Researcher: The target is an AlpA family phage regulatory protein from Legionella: MTKALPIRGVIRWPGLRTLFNDDISRSTIDRWIKDKRFPAKIQLGKNSVGWDLVEVEQWFQEKARTTKGVI

The starting binder is a nanobody: EVQLVESGGGVVQPGRSLRLSCAASGFTFINRIMHWVRQAPGKGLEWIGTILFLGTGDYNPSLKSLVTISRDDSTNTLYLQMNSLRAEDTAIYYCARAQFRGERGFYIAYWGKGTLVTVSS

Predicted starting complex, target first:
């Protein structure tokens, strides 16, 4: 999972986990999605899900904005 | 070991431009959210901007027209382009790697050693 992310596209769980420094569980992400606190899953095929990479980046940007005043 | 090493600082005349570099090692640089921060003499830290993993920049509104952050993932290097430099831009400039900690949000886990920029006639 060290390859560059695409400019646009979909990220699957292993890639998503690396964005959190491997310090997050799938159950936490699923809870956030249920609570509408994280982007919804996208069905990629019958047994494959992912997340819109742009939506994930926007989520991270908003989280970073809420903490930048603490610098 | 995580290392961030800034370079490109020095004395520059007002009105000129300067590009700072930050060499990263000891971690997977691709996909990392990175920051530039500065500290003027006798003052607190000032956030300059953030580059997100898709290359989107998010900048301090007071500096947005003067700065651009970019990255080169092939060389593990973060850049800060600064234009129309003024005396008040004199500062130590740091690159920094944020760490996301769930509901706590971001904190800066790793800092570079800094590079001094002096804007002086």

Where do they meet?

Modeller: On a mostly helical surface. The binder's CDR2 loop lies around target Glu57 and Phe60, CDR3 reaches target Phe20 and Trp32, and framework residues meet target Ile71. Numbering is sequential along each chain, not an antibody scheme. All structures and binding effects here are computed, not measured.

Researcher: What happens to binding in the F53L variant?

Modeller: It likely goes down from the start, our first reference. In CDR2, Phe53 lies against target Leu19, Leu53, Val56, Glu57 and Phe60. Leucine may be too small for this largely hydrophobic patch, though the variant has no reliable pose.

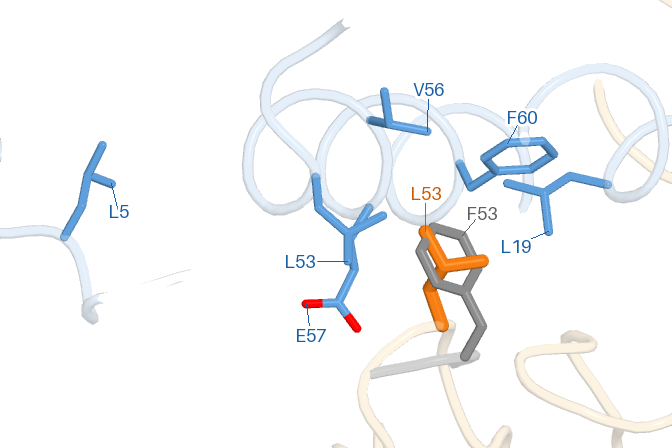
F53L near target Leu19 and Phe60, with the old side chain gray, the new one orange and target residues blue. The close-ups each come from a single predicted structure, whose polar contacts are dashed; the discussion ignores those that don't recur across predictions.

Researcher: Judge the F53R+G55K variant: does binding drop?

Modeller: Yes, it's predicted to drop sharply, with no dependable pose. Binder Gly55 only grazes target Glu57. Replacing the binder's Phe53 ring with a charge is plausibly costly, but the two effects can't be separated.

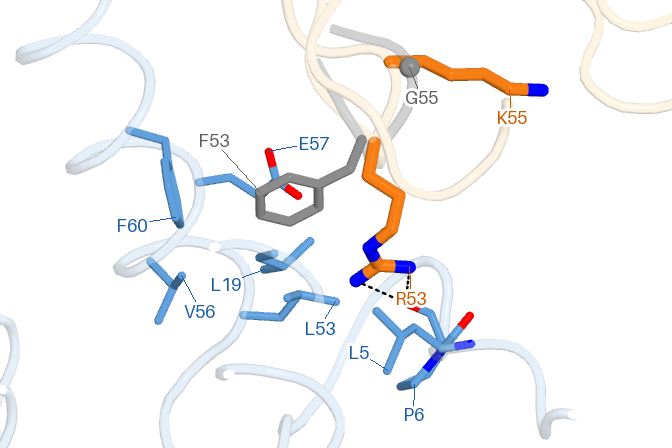
F53R+G55K near target Leu19, Glu57 and Phe60.

Researcher: Assume D58E is introduced. Is binding predicted to drop?

Modeller: No, it's predicted to stay level, so the reference stands. Either acid in CDR2 forms a salt bridge with target Arg65. The longer glutamate adds a hydrogen bond to target Gln61, without evident benefit.

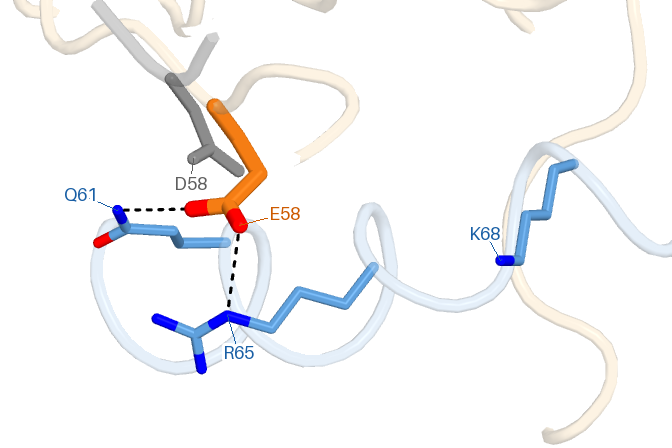
D58E beside target Gln61 and Arg65.

Researcher: What happens with L54K+E103K?

Modeller: Binding likely goes down. In CDR2, Leu54 touches target Leu53, Val54 and Glu57, while CDR3's Glu103 pairs with target Arg37. Lysines could spoil both the packing and the charge pairing, but their placement is uncertain.

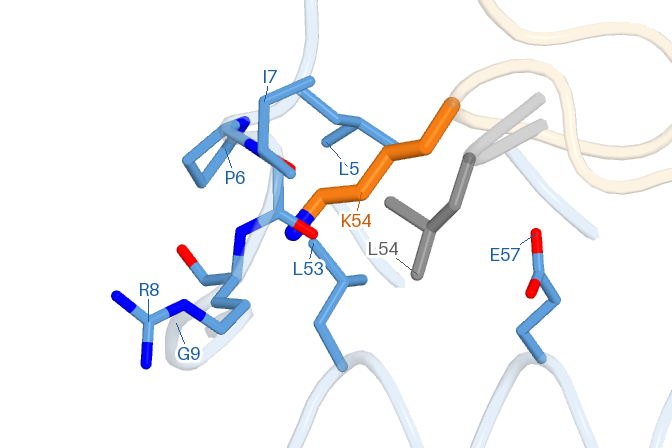
L54K, laid onto the reference pose, near target Leu53 and Glu57.

Researcher: Judge F106L: does binding drop?

Modeller: No, it's expected to hold steady, and the reference stays. In CDR3, Phe106 contacts target Phe60, Lys63 and Ala64. Leucine keeps only the last, but a new backbone hydrogen bond to target Thr67 may compensate.

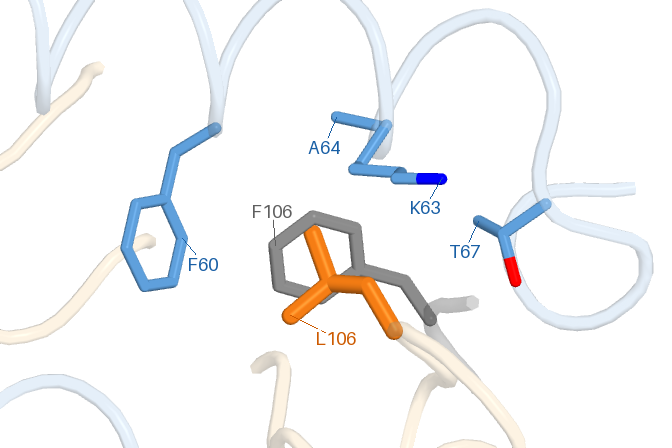
F106L among target Phe60, Ala64 and Thr67.

Researcher: Suppose F53V is introduced. Is binding predicted to drop?

Modeller: Yes, it's predicted to drop, and no clear pose emerges. Valine is hydrophobic but short, suggesting again that the patch around target Leu19 and Phe60 needs the ring's breadth.

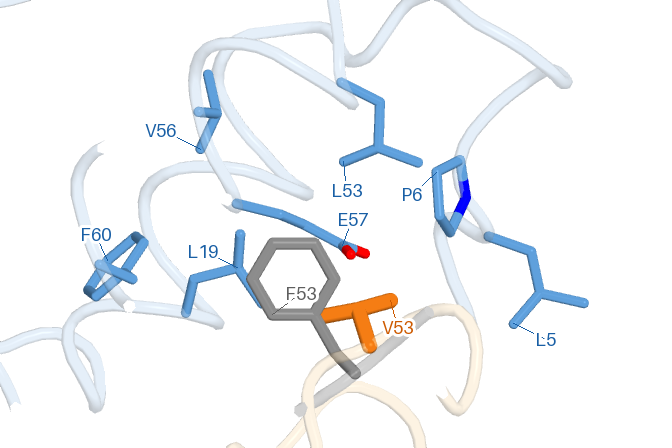
F53V near target Leu19, Val56 and Phe60.

Researcher: What does R32H do to binding?

Modeller: It likely stays put, leaving the reference unchanged. In CDR1, Arg32 only brushes target Thr18 and Asn21. Histidine hydrogen-bonds to that asparagine, but such bonds compete with water and may gain little.

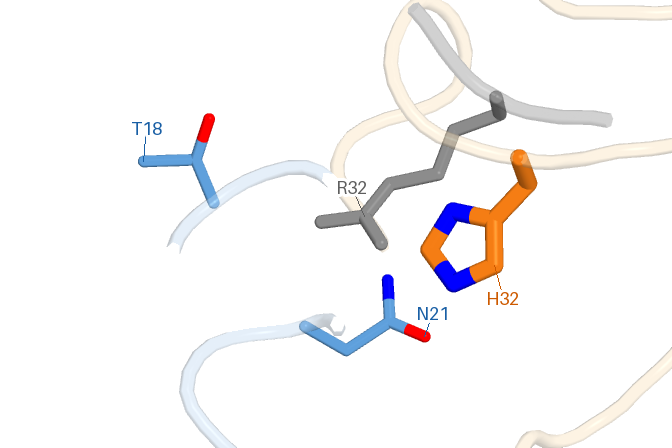
R32H beside target Thr18 and Asn21.

Researcher: Judge R32Y+G102M: does binding drop?

Modeller: No, it's predicted to climb, and this becomes the reference. Binder Tyr32 rests against target Asn21. In CDR3, Gly102 hardly reaches target Trp32, whereas methionine contacts target Ile24 and Thr28 and makes a backbone hydrogen bond to target Asp23. Either mutation, or both, could supply the gain.

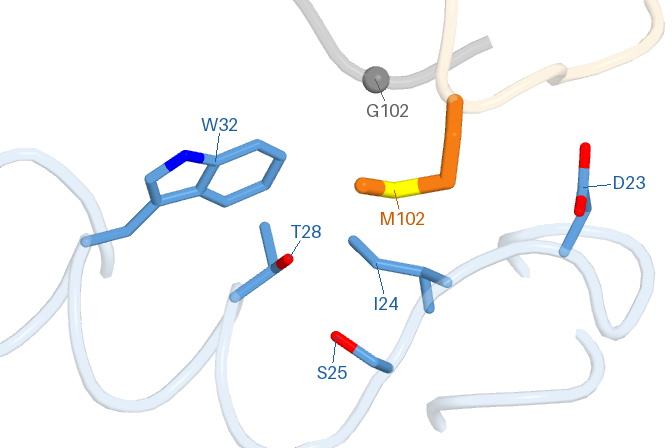
G102M near target Asp23, Ile24 and Thr28.

Researcher: Assume Y32R+F100D comes next. Is binding predicted to drop?

Modeller: Yes, a steep drop is predicted, with no trustworthy pose. Binder Tyr32 no longer offers its ring to target Asn21, and CDR3 loses Phe100, which covers target Phe20 and Ile24. An acid probably suits those hydrophobic residues poorly, though its effect isn't isolated.

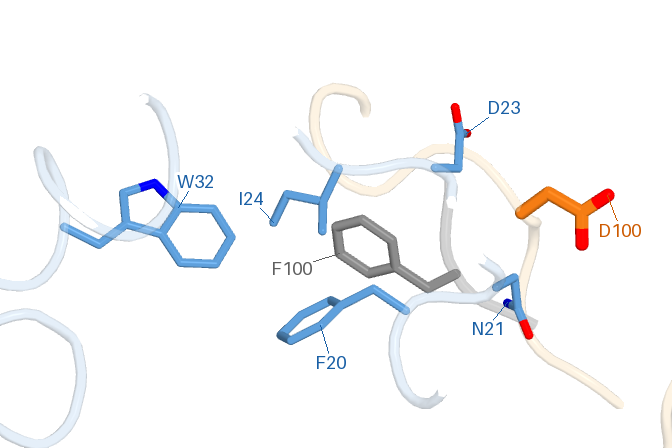
F100D near target Phe20, Asp23 and Ile24.

Researcher: What happens to binding with L52K+F100Y?

Modeller: It likely goes far down, and the pose is unresolved. In CDR2, Leu52 fits against target Glu57, Phe60 and Gln61. Lysine brings a charge there, while tyrosine brings a hydroxyl toward target Phe20. Either could be costly to bury.

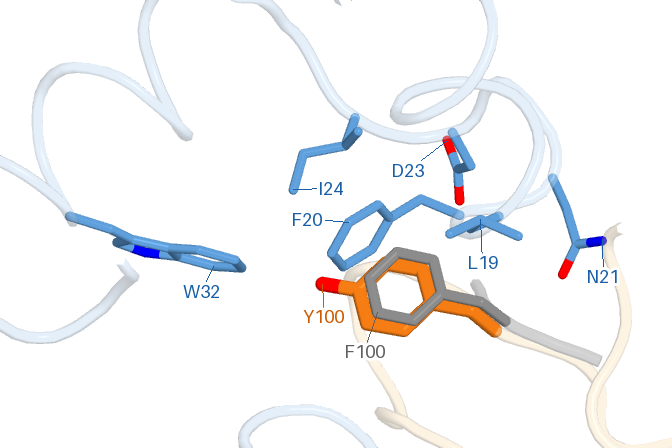
F100Y near target Phe20, Asn21 and Ile24.

Researcher: Judge F100W: does binding drop?

Modeller: No, it's expected to climb, making this the reference. Tryptophan keeps phenylalanine's contact with target Phe20 and its backbone hydrogen bond to target Asn21. It leaves target Ile24 but reaches target Asp23, Trp32 and Trp59, and hydrogen-bonds to that aspartate's backbone. A larger ring with an NH donor seems to suit this aromatic patch with its polar edge.

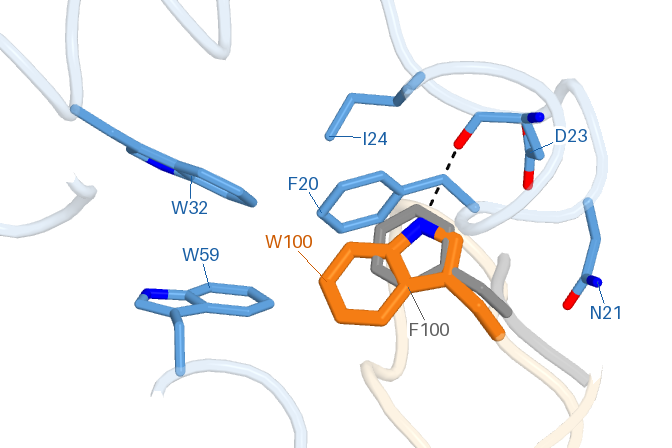
F100W among target Phe20, Asp23, Trp32 and Trp59.

Researcher: With I33Y introduced, is binding predicted to drop?

Modeller: Yes, it's predicted to fall. In CDR1, Ile33 touches target Phe60, and tyrosine adds target Ala64. However, binder Gln99 loses its hydrogen bond to target Asn21, and binder Trp100 shifts from target Trp59 to Ile24. The extra bulk may unsettle CDR3.

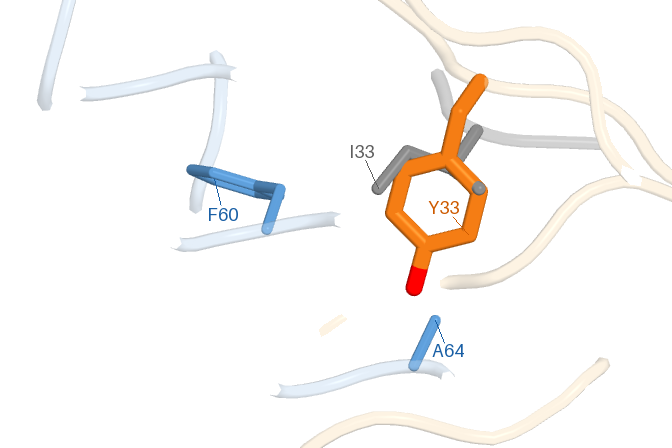
I33Y beside target Phe60 and Ala64.

Researcher: What happens with F106L on the current reference?

Modeller: Binding likely goes up, and this variant becomes the reference. Here binder Phe106 touches target Phe60 and Lys63. Leucine trades those for target Ala64 and keeps the backbone hydrogen bond to target Thr67. The same mutation is neutral in the starting design, so the altered CDR3 may favor a smaller residue, though the contacts don't clearly explain why.

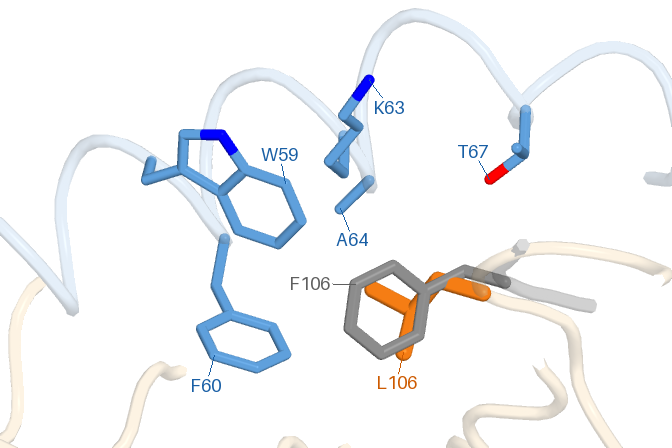
F106L near target Phe60, Lys63, Ala64 and Thr67.

Researcher: Judge D58G: does binding drop?

Modeller: Yes, modelled binding drops. Binder Asp58 touches target Gln61 and pairs with target Arg65, while glycine makes no lasting contact. Since glutamate is tolerated, the negative charge probably matters more than side-chain length.

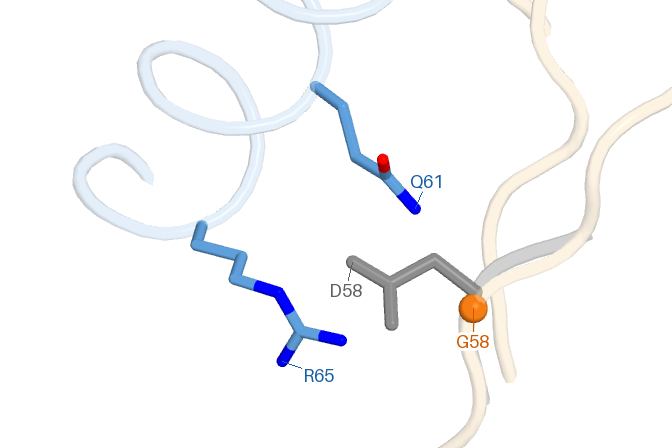
D58G beside target Gln61 and Arg65.

Researcher: Assume L54K+W100M is introduced. Is binding predicted to drop?

Modeller: Yes, it's predicted to drop heavily, with no reliable pose. The binder gives up both the leucine against target Leu53 and Val54 and the ring among target Phe20, Trp32 and Trp59. That plausibly weakens two anchors at once.

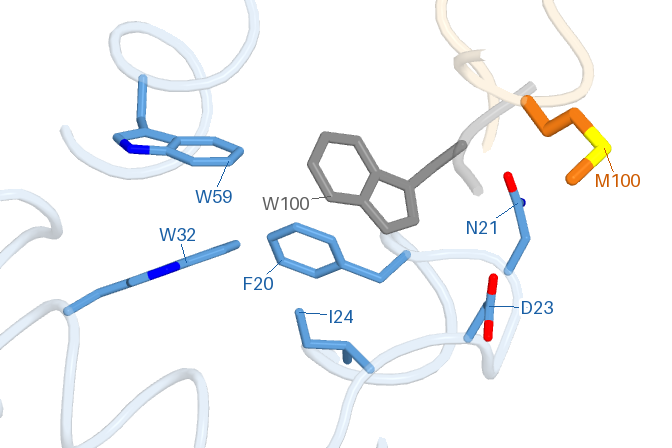
W100M, laid onto the reference pose, near target Phe20, Trp32 and Trp59.

Researcher: What happens to binding in the F53S+I108P variant?

Modeller: It likely falls a long way. Binder Phe53 covers target Leu19 and Phe60, and CDR3's Ile108 meets target Ile71. Serine is small and polar, and proline could distort the loop, but without a clear pose both explanations are tentative.

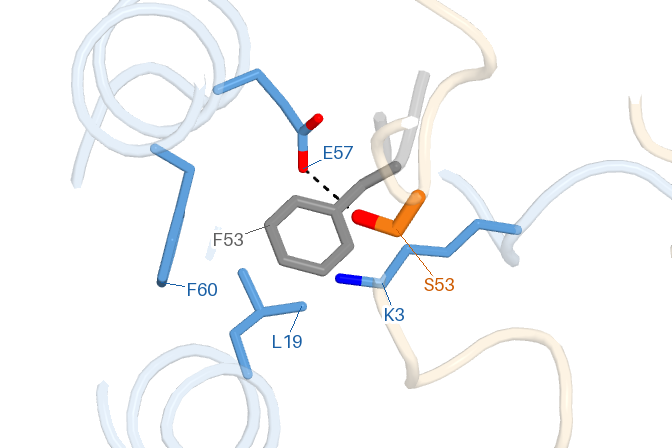
F53S near target Leu19 and Phe60.

Researcher: Judge L52E+G57Y: does binding drop?

Modeller: Yes, a large drop is predicted. Glutamate loses binder Leu52's contact with target Phe60 and sits against target Glu57, where like charges may repel. In CDR2, Gly57 skims target Gln61, and tyrosine finds no stable partner. Binder Asp58 also switches its salt bridge from target Arg65 to Lys68. Each mutation's share is unknown.

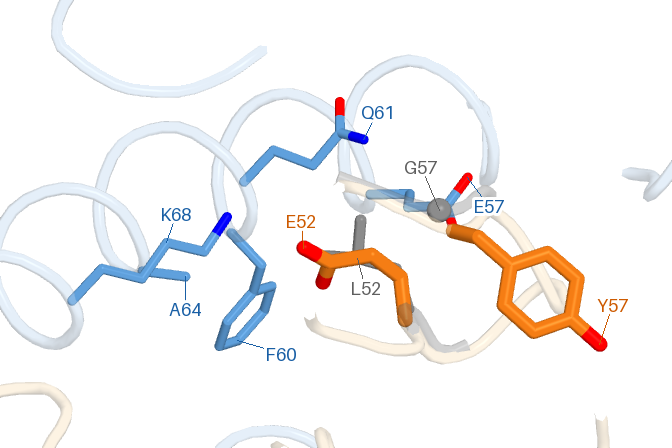
L52E+G57Y near target Glu57, Phe60 and Gln61.

Researcher: Suppose L52Q is introduced. Is binding predicted to drop?

Modeller: Yes, it's predicted to drop. Glutamine keeps leucine's contacts with target Glu57 and Gln61 but loses target Phe60. As it carries no charge, lost hydrophobic packing is the likely cost.

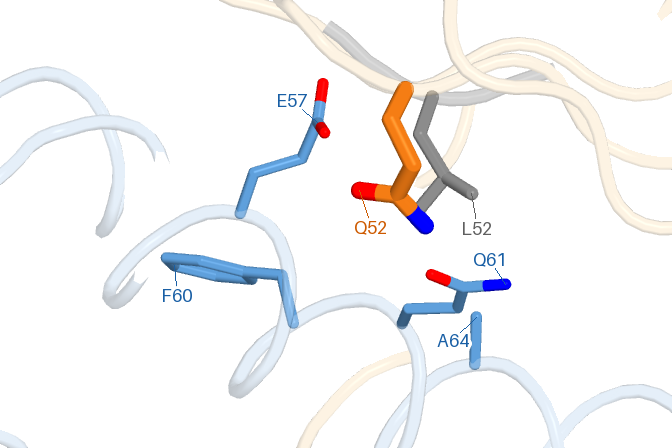
L52Q beside target Glu57, Phe60 and Gln61.

Researcher: Which design ranks best overall?

Modeller: The one carrying R32Y+F100W+G102M+F106L. It's predicted to bind far better than the start, with moderate confidence in the modelled interface. Its sequence is: EVQLVESGGGVVQPGRSLRLSCAASGFTFINYIMHWVRQAPGKGLEWIGTILFLGTGDYNPSLKSLVTISRDDSTNTLYLQMNSLRAEDTAIYYCARAQWRMERGLYIAYWGKGTLVTVSS

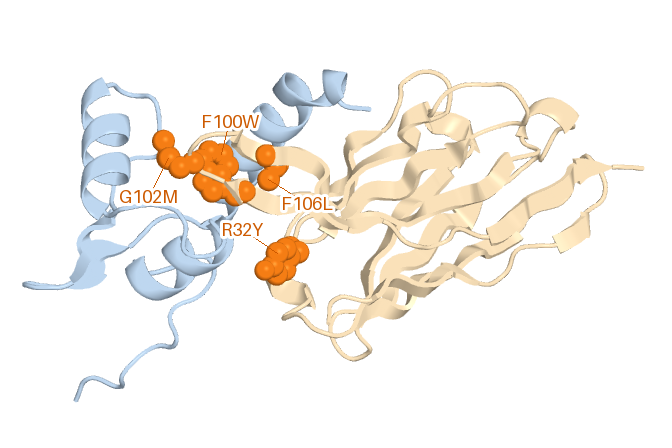
The whole complex, target pale blue and binder pale orange, with the R32Y+F100W+G102M+F106L side chains as orange spheres.

Researcher: What does this target want from a binder?

Modeller: The predictions favor two aromatic anchors: binder Phe53 against target Leu19 and Phe60, and binder Trp100 among target Phe20, Trp32 and Trp59. Around them, they favor hydrophobic side chains at binder positions 52 and 54, a compact one at 33, and an acid at 58 facing target Arg65. Binder Tyr32 and Met102 are supported only as a pair, and Leu106 only alongside that pair and Trp100. The case for binder Leu54 rests on combined mutations.

On the binder, the predictions argue against shrinking Phe53, making position 52 polar, putting tyrosine at 33 or removing the acid at 58. Variants that bring charges to the hydrophobic contacts consistently rank lower, and an added contact may not pay if it disturbs its neighbors.